Client: The target is a bacterial DUF6538 domain-containing protein: MSKMGRLVRGGNVYYHRASIPADIKDSYPKSEKTFSLKTRDYREAVKLVRVAAVEVDLKFEEHRRKIAGQRLVQQARAVVEAEQRATKT

The starting binder is a nanobody (VHH): EVQLQASGGGLVQAGGSLRLSCAASRSLSGVLISGWYRQAPGKQRELVASILLSGYTNYPDSVKGRFAISRDNAENTVYLQMNSLKPEDTAVYYCNTQYDDDKDFWGQGTQVTVSS

In silico complex, binder last:
Amino acid sequence: MSKMGRLVRGGNVYYHRASIPADIKDSYPKSEKTFSLKTRDYREAVKLVRVAAVEVDLKFEEHRRKIAGQRLVQQARAVVEAEQRATKT
Amino acid sequence: EVQLQASGGGLVQAGGSLRLSCAASRSLSGVLISGWYRQAPGKQRELVASILLSGYTNYPDSVKGRFAISRDNAENTVYLQMNSLKPEDTAVYYCNTQYDDDKDFWGQGTQVTVSS
């Protein structure tokens, strides 16, 4: 996907806009990640959106990894608790 | 609720330097972009520096090479180093921070006055 496909103009200011991946979107209040690049200059905005896109994708991946890690911890706790209950009864 | 406290303004002679601070009450680790704006009497507010999550910075030509934005996540503070100040830099300076959860916060202004 082109990182420039995330560049949008709202009024006279440029924004980064991207859809949140379906597998993590329940953790977010909206279906898109949109924020101002704080510039009215198209050439500046093109440079900034490329950096912002990489940063946002890294945040999405970090979030995905946190969700996966939380599930593994919950599964491990459930196994330990079941084993402890079985030895008690 | 995040509070941004801007400080460091004052009166300085042309050619001088000032360092502005914007202290945040919430961790900056969740910040997507921070910026410093200024507004002189009778003029529209304008961006003078911005910094992205990775530390990538941006400046308009009017201040490029003279101003430097930085962020210290341990201190939860965004800085603006202003060098080679000109009378045209006289304004109220505002910091702004937008977090990953779409919340957008503005500090109170700090006055910078550059005398010739």

Where do they meet?

Consultant: The site spans target residues 28 to 40, in loops and a strand, and a helical face from Glu44 to His63. The nanobody's CDR1 and CDR3 meet the strand and loops, its framework touches the target's Lys38, and CDR2 lies along the helix. Numbering is sequential along each chain, with no antibody scheme. All structures and outcomes here are computed rather than measured.

Client: What does S34D do? The binder's Ser34, in CDR1, only grazes the target's Lys38.

Consultant: It scores above the starting design and is carried forward. Asp34 also just grazes Lys38, so contacts don't explain the gain, though a negative charge may attract the lysine from a distance.

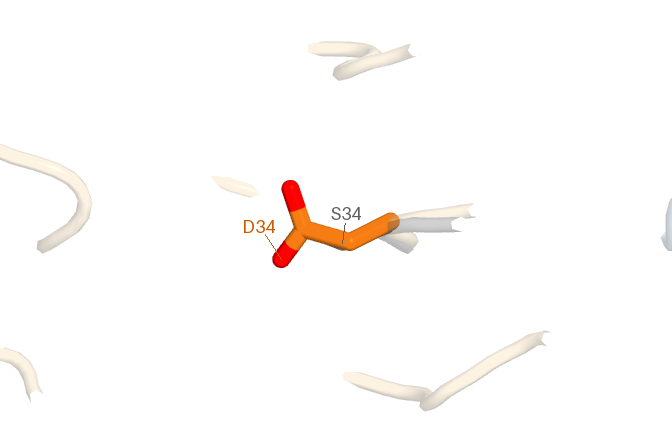
S34D, with the old side chain gray and the new one orange; target residues, blue in these close-ups, are too distant to appear. In every panel, a dashed line is a polar contact in that particular model; the text counts only contacts that most of the models share.

Client: And I33Q? Ile33, also in CDR1, rests against the target's Leu37 and Lys38.

Consultant: Predicted binding is far weaker than for the best design so far, and no reliable pose emerges. A polar amide probably cannot replace isoleucine's hydrophobic fit.

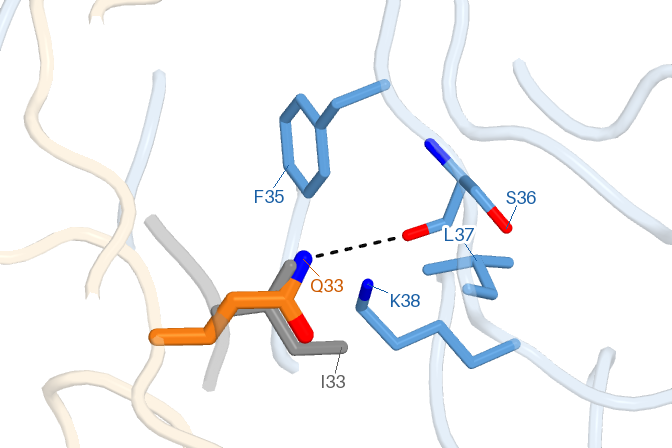
I33Q beside target residues Phe35, Leu37 and Lys38.

Client: What about I33Y, putting a ring against that same Leu37 and Lys38?

Consultant: This candidate scores far below the best design so far, again without a dependable pose. Tyrosine may be too bulky for the space.

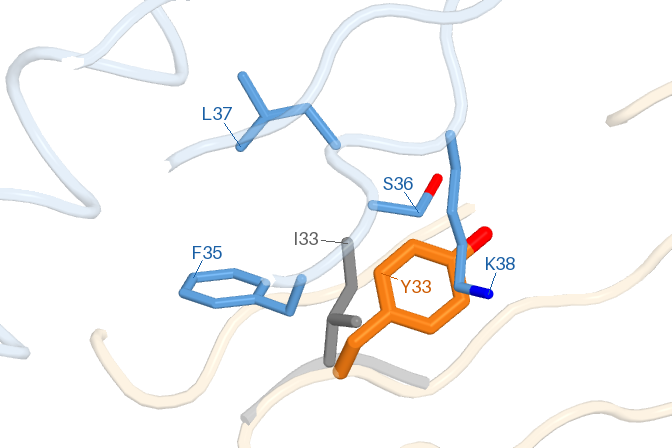
I33Y laid onto the earlier design's pose, near target residues Phe35, Leu37 and Lys38.

Client: Next door in CDR1, Leu32 leans on the target's Phe35. How does L32N fare?

Consultant: Predicted binding is stronger, so this becomes the best design so far, with Asp34 retained. Asn32 still touches Phe35. The contacts offer no clear reason, but the position may be exposed enough to suit a polar group.

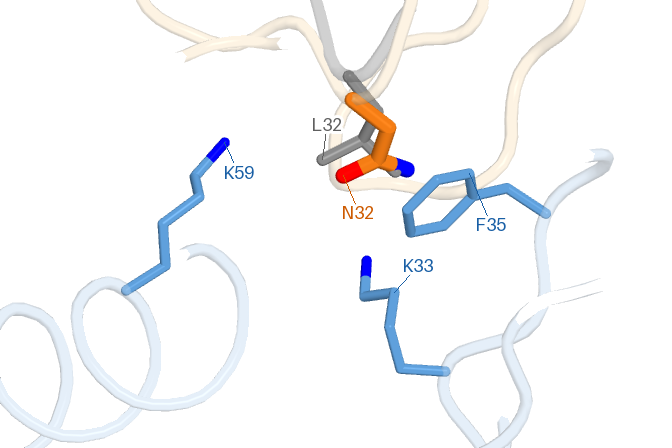
L32N with target residues Lys33, Phe35 and Lys59.

Client: Val31 in CDR1 just brushes the target's Lys59. What happens with V31K?

Consultant: It scores below the best design so far. Lys31 makes no lasting contact. The binder's Gln98 picks up the target's Ser36, but the framework's Tyr37 loses a hydrogen bond to Lys38. Positive charge may be unwelcome near Lys59.

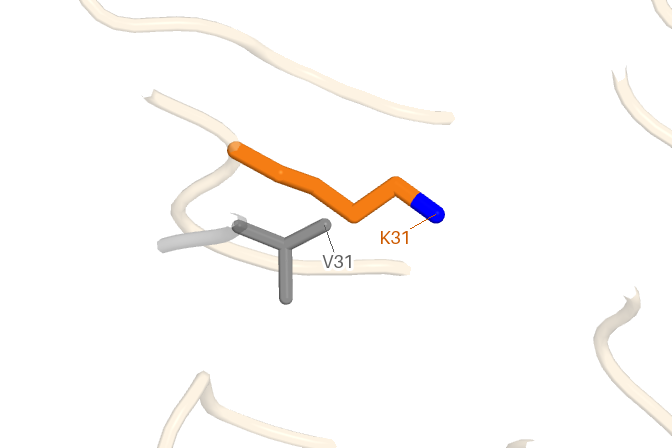
V31K, with no target residue close enough to be drawn.

Client: In CDR3, Asp100 has a salt bridge and a backbone hydrogen bond with the target's Lys33. What about D100E?

Consultant: The candidate scores level with the best design so far and is not kept. Glu100 holds the backbone bond but trades the salt bridge for a hydrogen bond to the target's His63, apparently an even exchange.

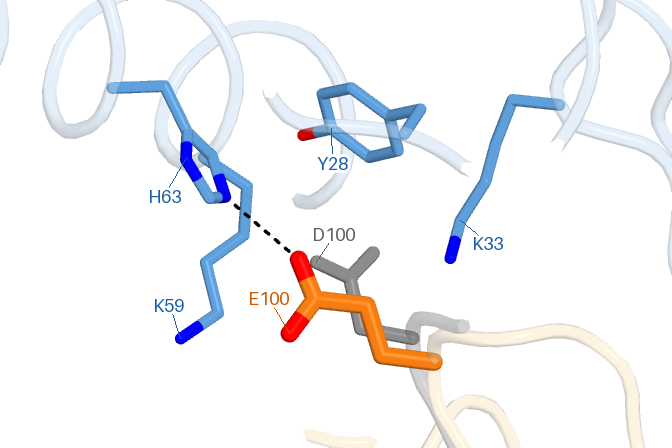
D100E among target residues Tyr28, Lys33, Lys59 and His63.

Client: Asn96, also in CDR3, hydrogen-bonds to the target's Lys38. What does N96L do?

Consultant: Predicted binding is about the same, so Asn96 stays. Leu96 lies against Lys38 without that bond. The binder's Tyr37 loses hold of Lys38, and Ile33 loses the target's Leu37. Meanwhile the binder's Asp104 forms a salt bridge with Lys38, Asn32 hydrogen-bonds to Lys33, and Asp102 touches Phe35. These changes may cancel out.

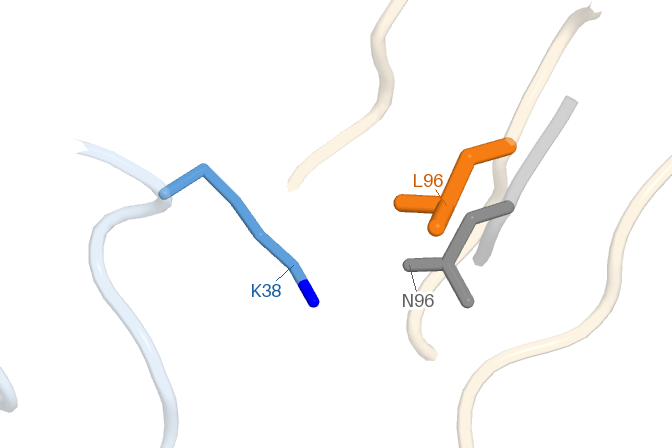
N96L next to the target's Lys38.

Client: And N96Y, replacing that same Lys38 partner with an aromatic?

Consultant: That scores far below the best design so far. Tyr96 touches Lys38 and Asn32 bonds to Lys33, but the binder's Asn58 loses its hydrogen bond to the target's Glu44, and Asp100 loses its salt bridge. Since leucine is tolerated, the ring's size is the likelier problem, perhaps shifting the whole nanobody.

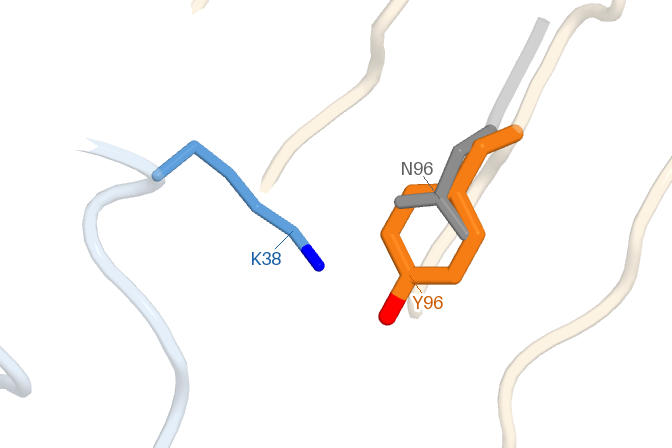
N96Y next to the target's Lys38.

Client: Tyr59 in CDR2 makes only glancing contact with the target's Glu44. How about Y59H?

Consultant: It scores on a par with the best design so far and is set aside. His59 is just as peripheral, which probably explains why. The bond from the binder's Asn32 to Lys33 appears here too.

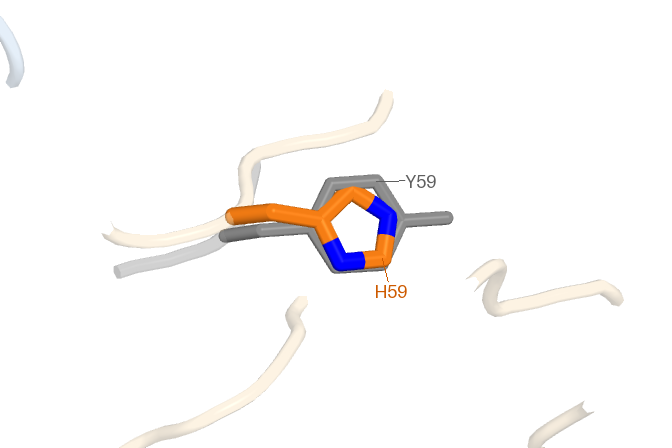
Y59H, with no target residue within drawing range.

Client: What does I33F do where the binder's isoleucine meets the target's Leu37 and Lys38?

Consultant: Predicted binding is far weaker, with no convincing pose. Phenylalanine is hydrophobic, so greasiness alone is not enough. Together with glutamine and tyrosine, this suggests a spot that needs isoleucine's compact, branched, nonpolar shape.

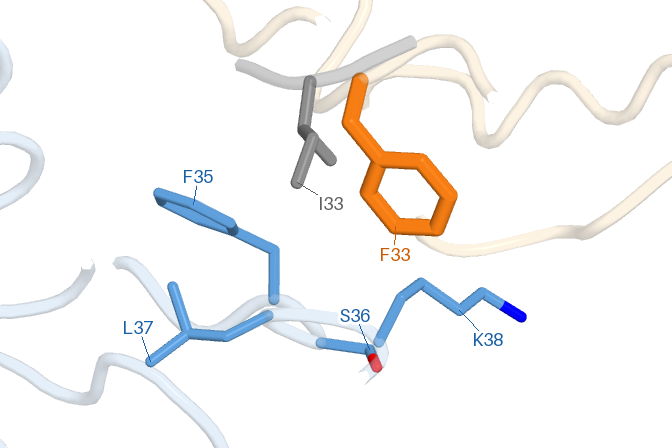
I33F beside target residues Phe35, Leu37 and Lys38.

Client: Leu52 in CDR2 sits against Leu48 and Val51 on the target's helix. What about L52F?

Consultant: It scores below the best design so far. Phe52 keeps both partners and also reaches the target's Leu37, Ala52 and Glu55, while Asn32 again bonds to Lys33. Touching more need not mean fitting better, and the ring may crowd this patch.

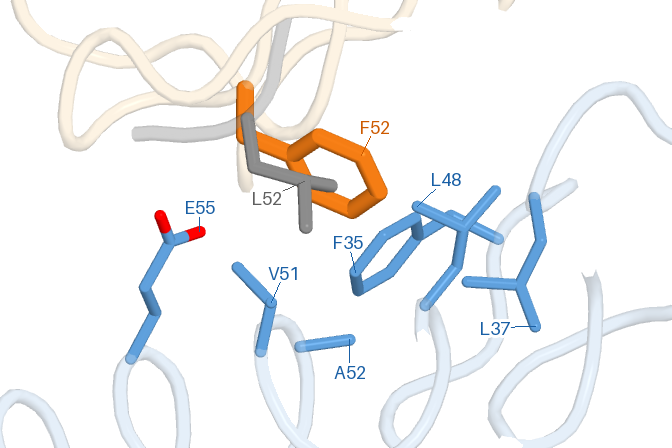
L52F among target residues Leu37, Leu48, Val51, Ala52 and Glu55.

Client: Asp102 in CDR3 forms a salt bridge with the target's Lys33. How does D102W fare?

Consultant: Predicted binding is weaker. Trp102 settles against the target's Pro29 and Lys30 instead, which probably does not repay the lost charge pair.

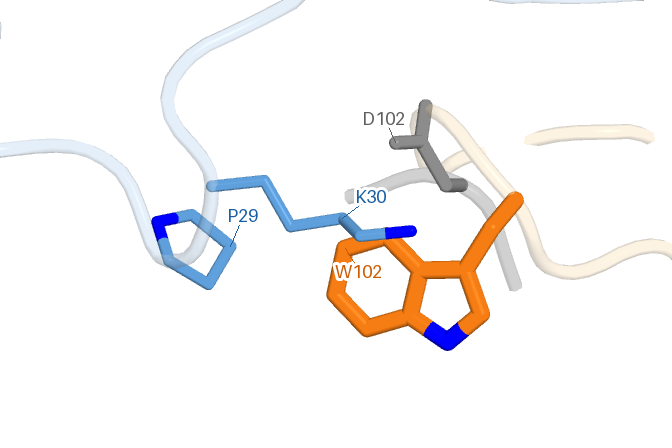
D102W by target residues Pro29 and Lys30, with the old binder laid onto the new pose.

Client: And L52P, at the binder position facing the target's Leu48 and Val51?

Consultant: The candidate falls far below the best design so far and has no trustworthy pose. Proline lacks leucine's reach and may also distort the CDR2 backbone.

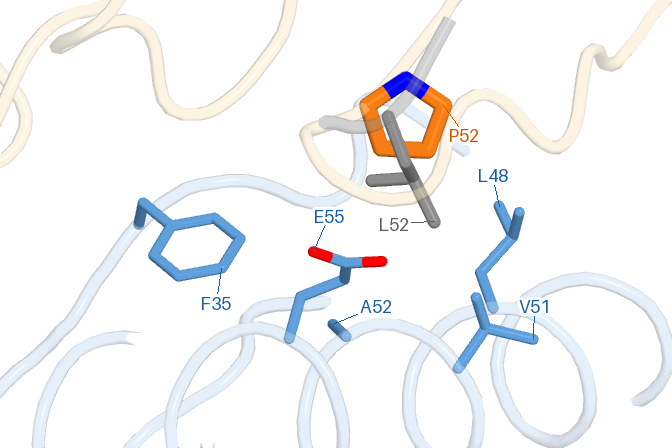
L52P near target residues Leu48, Val51 and Ala52.

Client: Gln98 in CDR3 lies against the target's Phe35. What does Q98M do?

Consultant: Predicted binding is essentially unchanged, and the substitution is not adopted. Met98 still touches Phe35, while the binder's Tyr37 loses its hydrogen bond to Lys38. One flexible chain seems to cover the ring about as well as another.

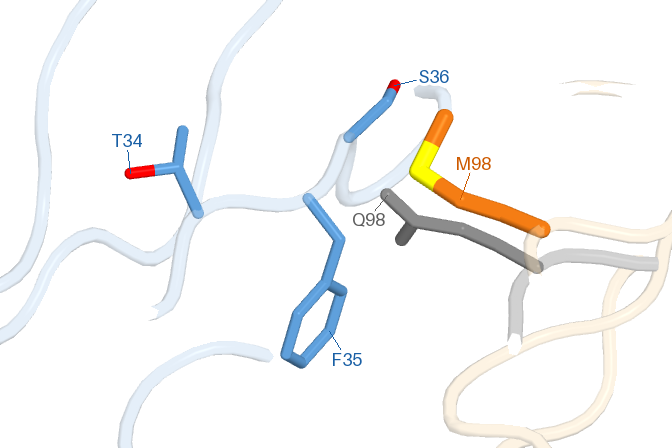
Q98M with target residues Thr34, Phe35 and Ser36.

Client: Ser50 in CDR2 now only skims the target's Lys38. What happens with S50D?

Consultant: It scores far below the best design so far, and no credible pose is found. A nearby lysine does not guarantee a salt bridge. Aspartate may be too large here, or its charge may be buried without a well-placed partner.

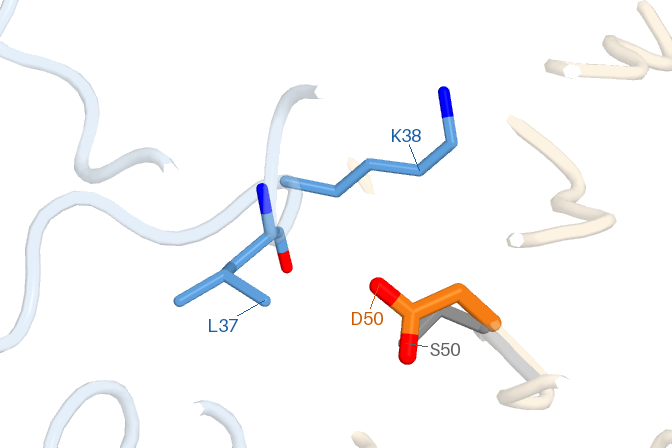
S50D laid onto the earlier design's pose, near target residues Leu37 and Lys38.

Client: What about L52I, an isomer of the leucine that meets the target's Leu48 and Val51?

Consultant: Predicted binding is far weaker. Ile52 touches the target's Val51 and Ala52 but loses Leu48, although Asn32 gains its bond to Lys33. Branching next to the backbone probably spoils the fit. With phenylalanine and proline also scoring below leucine, exact shape appears to matter.

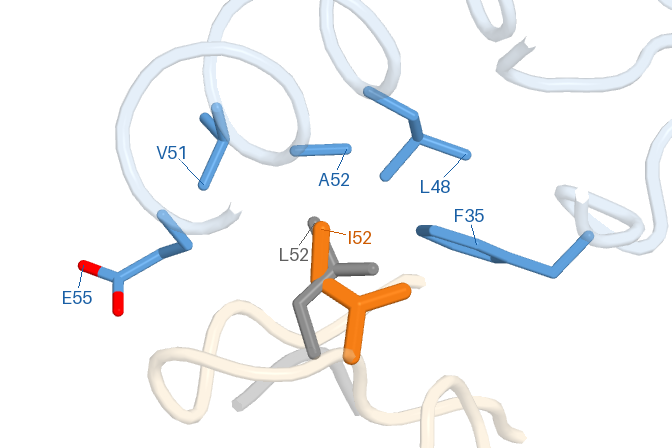
L52I near target residues Leu48, Val51 and Ala52.

Client: And Q98F, where the binder's glutamine touches the target's Phe35?

Consultant: It scores above the best design so far and is kept. Phe98 lies against Phe35. The binder's Asp100 swaps its Lys33 salt bridge for a hydrogen bond to His63, Asp102 touches Pro29, and Asn32 bonds to Lys33. Since methionine makes no difference, the benefit plausibly comes from a rigid aromatic ring meeting another, beyond simple hydrophobicity.

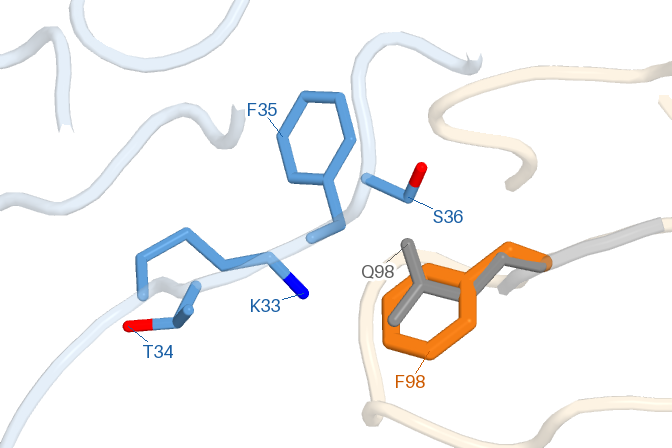
Q98F with target residues Lys33, Thr34, Phe35 and Ser36.

Client: Which design is best overall?

Consultant: The one combining S34D, L32N and Q98F. It scores far above the start, and its interface is predicted with confidence: EVQLQASGGGLVQAGGSLRLSCAASRSLSGVNIDGWYRQAPGKQRELVASILLSGYTNYPDSVKGRFAISRDNAENTVYLQMNSLKPEDTAVYYCNTFYDDDKDFWGQGTQVTVSS

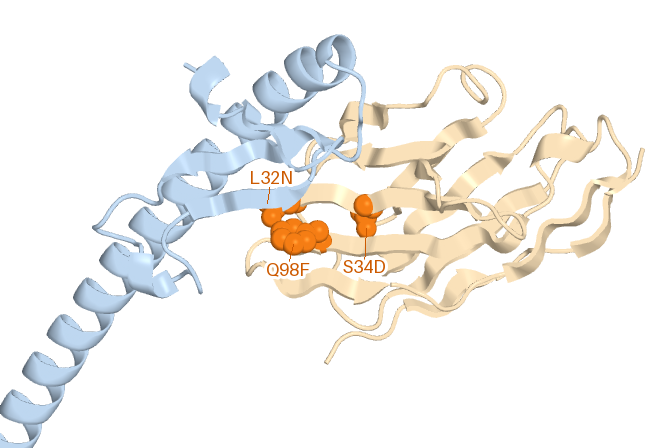
The whole final complex, target pale blue and binder pale orange, with side chains that differ from the start as orange spheres.

Client: So what does this target want from a binder?

Consultant: The predictions favor closely fitted aliphatic side chains at two binder positions: Ile33 against the target's Phe35, Leu37 and Lys38, and Leu52 against its Leu48 and Val51. They favor an aromatic at 98 and asparagine over leucine at 32, both touching Phe35, and aspartate at 34.

Around these, the binder's Asp100 and Asp102 engage the target's Lys33, while its Tyr37 and Asn96 hydrogen-bond to Lys38. Along the helix, the binder's Ser54 and Asn58 hydrogen-bond to Glu55 and Glu44, and its Leu53 and Tyr56 add packing, though those positions are untested. Binder positions 59 and 100 accept conservative changes, and 96 accepts leucine.

The predictions argue against rings or glutamine at binder position 33, reshaping Leu52, tyrosine at 96, aspartate at 50, lysine at 31, and giving up the Asp102 salt bridge for tryptophan's bulk.